The binder covers a patch of strands and neighbouring loops on bacterial SsrA-binding protein, where exposed hydrophobic side chains lie among charged ones.

Target sequence: MIEEGTVIAKNKKAAYQYFLEDKWIAGIQLTGTEIKSIRNHKARITEAYCNFIKGELHVLNMYIEPYSHGGYANHEPTRVRKLLLTANELGKIKRKLRDVGNTCIPLTLFISKSGFAKLEIALATGKKLQDKREDLKKKEAKRQIDRSRSDRYE

Starting minibinder, 64 residues: EPPMAKAGEPKNEEQEELARLFQLLLVKYQASNDVLTKAMRLADEDISEALEFIKKYIAEVEAQ

Folding the sequences together gives this model.
């Protein structure tokens, strides 16, 4: 389903590195200079990950460039930022993250139609070498099917 | 179905008020993550409902 918001950044490597499971849309506690930089597409999430701190979920290593007109009240580019999720959602994520092999990573940073910056996050399990081979076989098989249909998207 | 007056209103004005009130929740009133999340989720459906929620929350806190 297409979001009505504006996409700012994506983690393009996520599907290559992880099996992606459950996804959530989280708000982000931002400063005024941070939201302005995000609206200018000056943010990166490729090194970012999510973890619990004092019972709340946070995003770490999310880089937001200092705002060019921010002055001395500008933000620290990689400060730890709290994510906004319901208590029910937080409980589900916390339970899933108890498994050692699970992690939570951001996939997409976007601006919603209401003007808030939001982060699509996913429960992710690291891929082993043999699991990556299976994914490559699935892509190869899918490509062969698509070639056989040739006119699927004319 | 009732008139769509809320759907026809300028979004920039409501969005600006929403951003201001949300910042008050965050900074001045130090609202919990759950309150902030509810306000943000209401805004996804109807900005006016989110504004009403925030104003009610602030009024209740101020009455303490």

All structures and outcomes here are computational predictions, judged at the interface rather than measured.

At the start, the binder's first two helices supply most contacts. Its Leu18, Phe22 and Met40 gather around target Phe116, while its Arg41 and Asp44 form salt bridges with target Glu89 and Lys118. Each round alters the best design so far, and substitutions carry forward only if they improve on it.

## Round 1

Is the variant with Phe22 to Trp, Arg41 to Asn and Ala43 to Glu predicted to bind more strongly or more weakly? Far more weakly, with no reliable pose.

Trp may crowd the place Phe22 fills against target Leu84 and Phe116, Asn cannot form the salt bridge to target Glu89, and Glu brings charge near target Phe116. Any of these could be responsible.

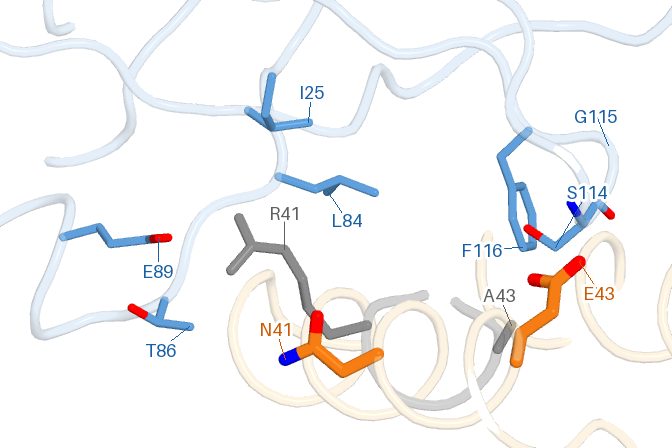
Arg41 to Asn and Ala43 to Glu, overlaid on the earlier pose near target Glu89 and Phe116, with old side chains gray, new ones orange and target residues blue. These views use one predicted model apiece and draw its polar contacts as dashes; the text counts only contacts that most of the models share.

## Round 2

Do Met4 to Tyr and Phe22 to Tyr weaken predicted binding? Yes, they do.

Position 4, in the binder's N-terminal loop, makes no lasting contact either way. Tyr22 keeps target Phe116 but loses Leu84, suggesting that a hydroxyl suits this hydrophobic spot poorly.

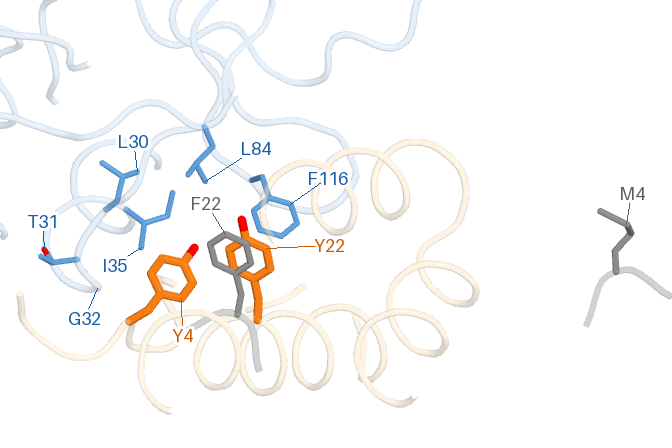
Phe22 to Tyr and Met4 to Tyr, with target Leu84, Phe116 and Ile35.

## Round 3

Are Leu18 to Met and Arg41 to Lys an upgrade for predicted binding? No, a downgrade.

Met18 rests against target Phe116 as Leu did. Lys41 keeps the salt bridge to target Glu89 and touches Thr86, but loses the hydrogen bond to the Ile25 backbone. Arginine's branched tip may be better at serving two partners.

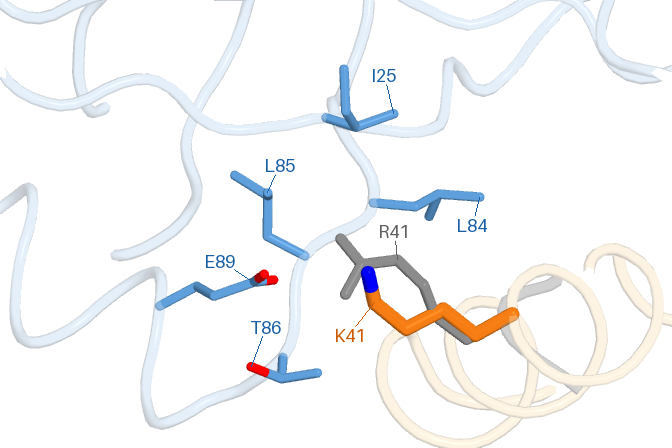
Arg41 to Lys, with target Ile25, Thr86 and Glu89.

## Round 4

Would Lys6 to Tyr and Gly8 to Ala make modelled binding worse or better? Far better, and both carry forward.

Neither loop position had a lasting contact. Now Tyr6 lies against target Ser114, Gly115 and Phe116 and hydrogen-bonds to the Ser114 backbone, while the Ala8 backbone bonds to target Arg39 and Gly115.

The pose shifts, and binder Pro3 and Met4 also reach the target, although binder Gln15 loses its contacts. The ring plausibly anchors the loop while Ala limits its flexibility, but their shares cannot be separated.

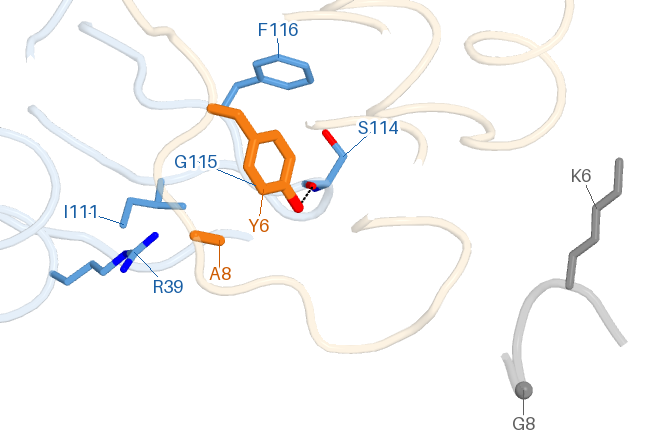
Lys6 to Tyr and Gly8 to Ala near target Arg39, Ser114, Gly115 and Phe116, with the old binder overlaid on the new pose.

## Round 5

Is the version with Tyr6 to Met and Gln15 to Asp expected to be a better binder? No, a poorer one.

Met6 still touches target Gly115 and Phe116 but has no hydroxyl for Ser114, and binder Ala8 loses its bond to target Arg39. Gln15 only grazed the target, so a loosened loop seems the likelier cause.

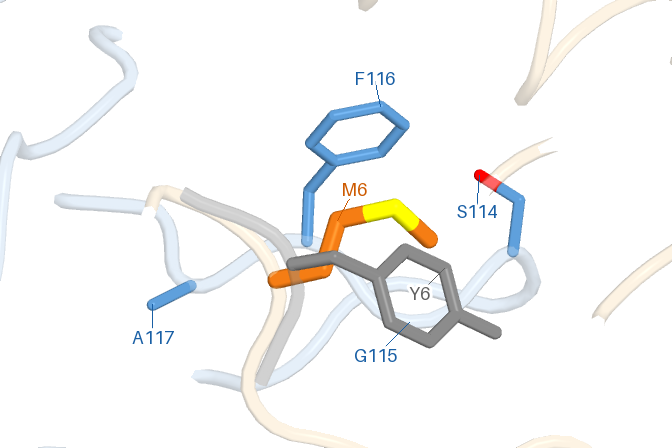
Tyr6 to Met, with target Ser114, Gly115 and Phe116.

## Round 6

Could Ala5 to Val, Tyr6 to Leu and Glu9 to Arg give a tighter predicted hold? No, a looser one.

Val5 adds packing against target Gln29 and Phe116, but Leu6 gives up the bond to target Ser114. Arg9 replaces a salt bridge to target Arg39 with a probably repulsive pairing of positive charges.

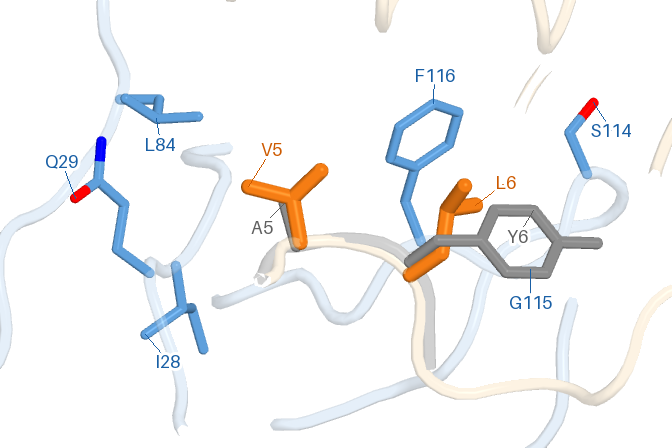
Tyr6 to Leu and Ala5 to Val, with target Gln29, Ser114 and Phe116.

## Round 7

With Gln15 to Ile and Leu36 to Glu, is computed binding stronger or weaker? Far weaker, and no dependable pose emerges.

Gln15 contributed little contact, whereas Leu36, in the second helix, lay against target Leu84. Putting a carboxylate against that hydrophobic side chain is the more plausible problem.

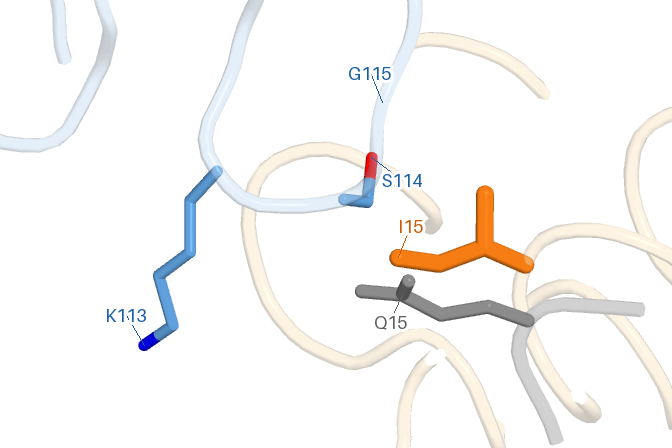
Gln15 to Ile, overlaid on the earlier pose near target Lys113 and Ser114.

## Round 8

Do Met40 to Trp and Ala43 to Leu weaken modelled binding? Yes, greatly.

Trp40 extends its packing to target Ile25, Ala26 and Lys118, and Leu43 meets target Phe116. Yet the binder's loop loses hydrogen bonds to target Ala117 and Ser114. Extra bulk on the helix may unseat the loop.

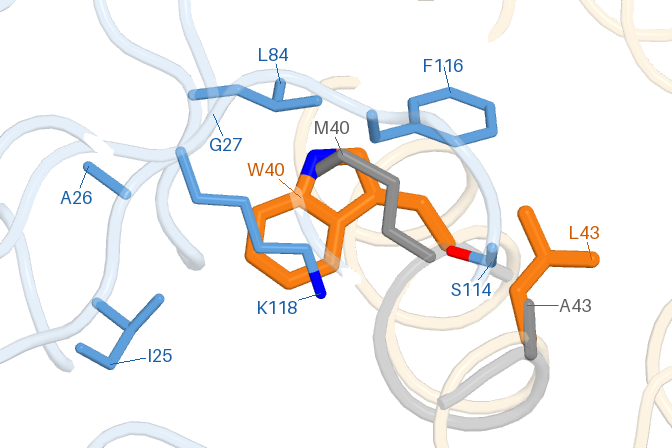
Met40 to Trp and Ala43 to Leu, with target Ile25, Leu84, Phe116 and Lys118.

## Round 9

Are Tyr6 to Phe, Ala7 to Gly and Leu18 to Tyr a predicted upgrade? No, a steep downgrade.

Phe6 loses the bond to target Ser114 and only brushes the surface. Ala7 nestled against target Ile35, Ile111 and Ala117, but Gly has no methyl group to put there, and its backbone bonds lapse too. Tyr18 retains target Phe116, which points toward the loop as the trouble.

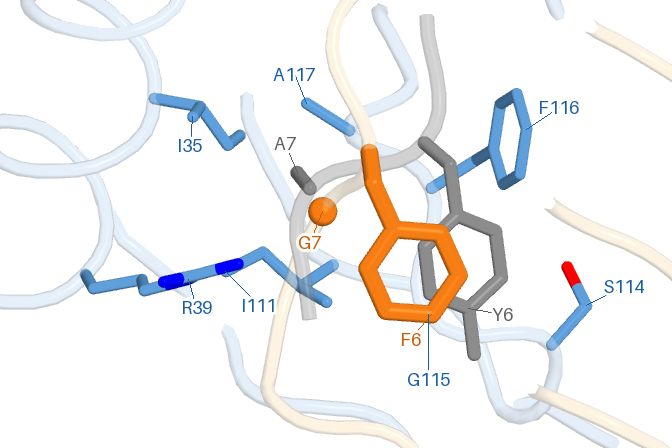
Tyr6 to Phe and Ala7 to Gly, with target Ile35, Ile111, Ser114 and Ala117.

## Round 10

Would Glu1 to Arg and Leu18 to Phe make predicted binding worse or better? Far worse.

Arg1 loses the hydrogen bond Glu made to the target Gly32 backbone. Phe18 still meets target Phe116, but the pose shifts and binder Pro3 and Met4 lose contacts. Either the missing bond or the larger ring could be responsible.

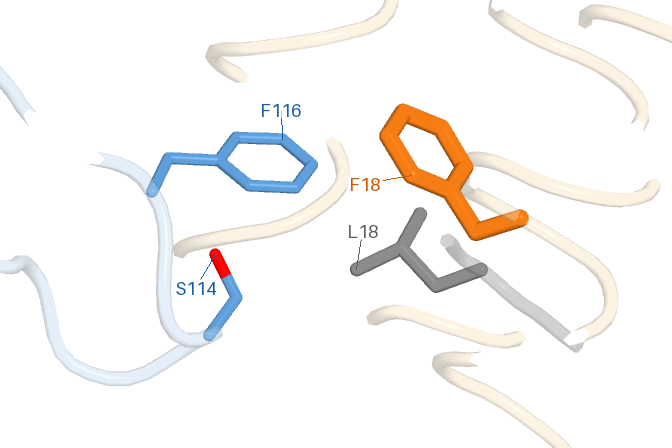
Leu18 to Phe, with target Ser114 and Phe116.

## Round 11

Do Met4 to Gln, Tyr6 to Met and Phe22 to His make a better binder in the prediction? No, a much poorer one.

His22 stays against target Phe116, but the pose shifts and neither loop substitution keeps a lasting contact. Polar Gln is probably a poor replacement for Met against target Ile35, and the anchoring ring at position 6 is gone.

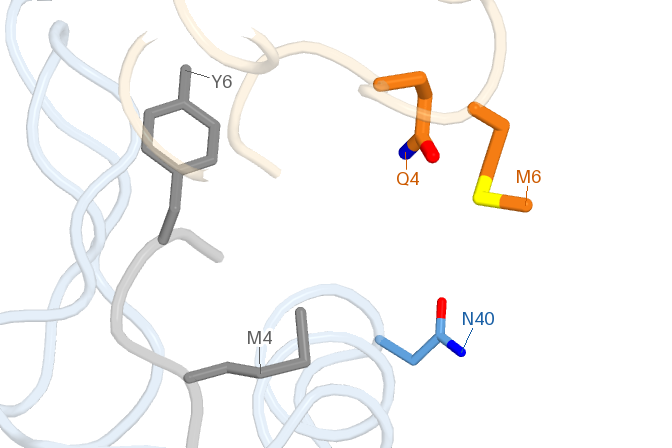
Met4 to Gln and Tyr6 to Met, with target Asn40 and the old binder overlaid on the new pose.

## Round 12

Could Leu18 to Tyr and Arg41 to Tyr tighten the predicted hold? No, it is far looser, with no trustworthy pose.

Tyr41 lacks the positive charge that paired with target Glu89, and Tyr18 adds bulk beside target Phe116. Both are plausible costs.

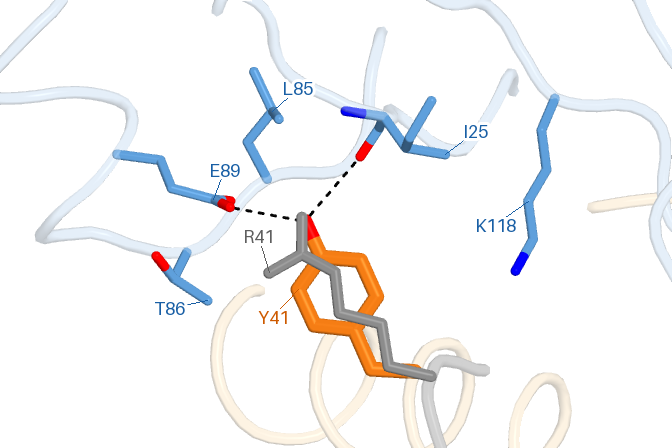
Arg41 to Tyr, with target Ile25 and Glu89.

## Round 13

Is the variant with Ala7 to Glu, Ala8 to Trp and Met40 to Tyr expected to bind more strongly or more weakly? Far more weakly, and it cannot be placed reliably.

Both alanines sat close enough for backbone bonds to target Arg39 and Gly115, probably leaving little room for larger residues. Glu7 would also face hydrophobic side chains, and Tyr40 may crowd target Phe116.

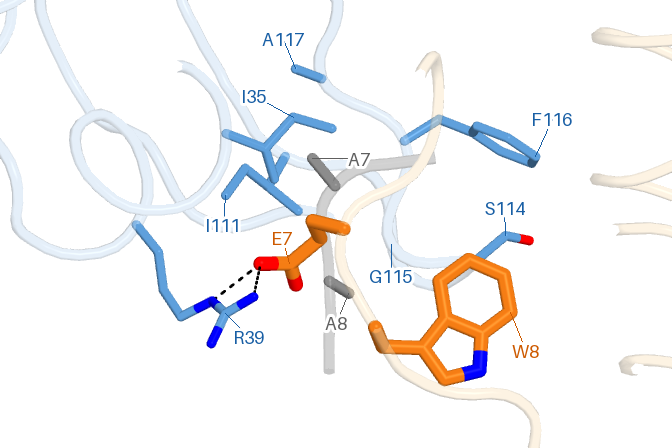
Ala7 to Glu and Ala8 to Trp, with target Ile35, Arg39, Ile111 and Gly115.

## Round 14

Do Glu9 to Tyr and Ala43 to Leu weaken computed binding? Yes, by a wide margin.

Tyr9 touches target Arg39 but cannot form the salt bridge, while Leu43 again meets target Phe116. The loop rearranges, gaining some contacts but losing binder Met4's hold on target Leu30 and Ile35. Lost charge pairing and added bulk may both contribute.

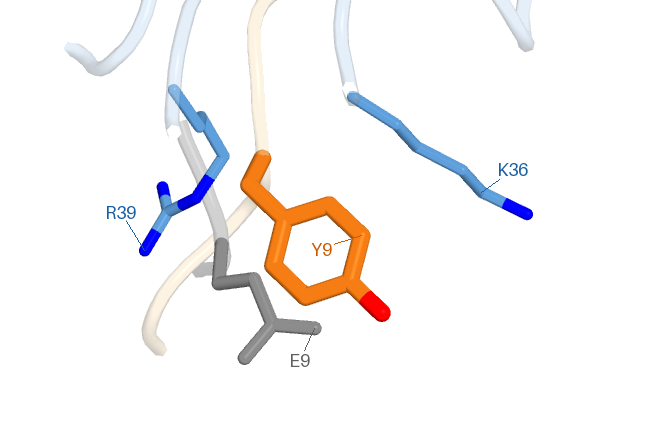
Glu9 to Tyr, with target Lys36 and Arg39.

## Round 15

Are Glu1 to Leu and Tyr6 to His an upgrade in modelled binding? No, a large downgrade.

Leu1 loses the bond to target Gly32. His6 keeps the hydrogen bond to target Ser114 but packs less widely, so that bond alone seems insufficient. These modest changes do not fully explain so large a drop.

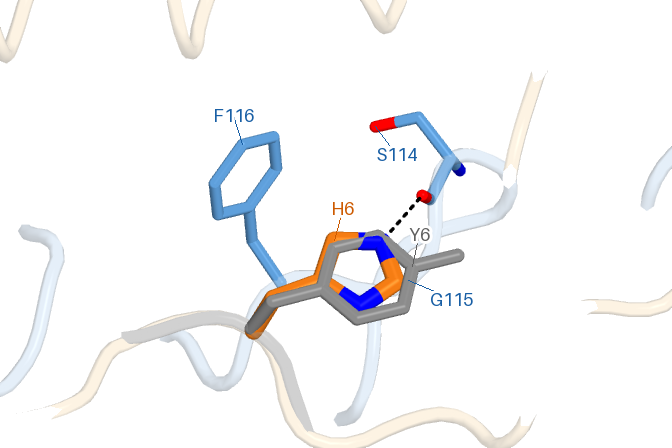
Tyr6 to His, with target Ser114, Gly115 and Phe116.

## Round 16

Would Pro2 to Glu, Met4 to Tyr and Leu18 to Ile make predicted binding worse or better? Better, and all three carry forward.

Tyr4 keeps the backbone bond to target Leu30 and spreads its packing from Ile35 to Thr31 and Gly32. Glu2 only skims the target, and Ile18 preserves the contact with target Phe116. Tyr4 is the likeliest contributor, though it is not tested alone. It found no partner in round 2, presumably because the loop was not yet anchored.

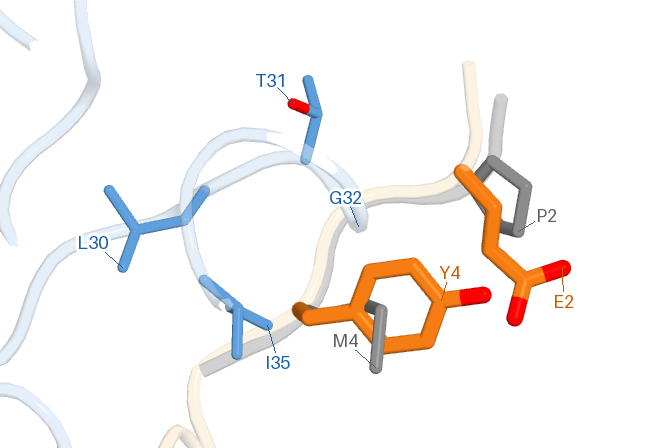
Met4 to Tyr and Pro2 to Glu, with target Leu30, Thr31, Gly32 and Ile35.

## What the predictions favor

The best design overall combines the substitutions of rounds 4 and 16. It has a confidently modelled interface and is predicted to bind far better than the start.

Final sequence: EEPYAYAAEPKNEEQEEIARLFQLLLVKYQASNDVLTKAMRLADEDISEALEFIKKYIAEVEAQ

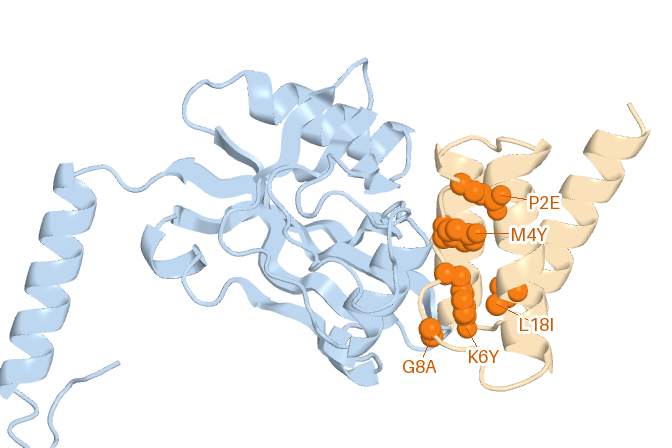
The whole final complex, with the target pale blue, the binder pale orange and side chains that differ from the start as orange spheres.

The predictions favor a binder that adds an anchored loop to its helical contacts, though every lesson comes from grouped substitutions. In that loop, they favor Tyr4 against target Ile35 and Tyr6 for both packing and a hydrogen bond at target Ser114. Alanines at 7 and 8 suit the close backbone approach to target Gly115, and Glu9 complements target Arg39. Both variants replacing binder Glu1 fare far worse in the predictions, although it makes no lasting contact in the final model.

On the helices, the favored arrangement surrounds target Phe116 with an aliphatic residue at 18, Phe22, flexible Met40 and small Ala43. Binder Arg41 serves both target Glu89 and the Ile25 backbone, and binder Asp44 pairs with target Lys118.

The predictions argue against extra bulk around target Phe116, charge against target Leu84, and giving up the salt bridges. Added packing appears to help only when the loop keeps its hydrogen bonds.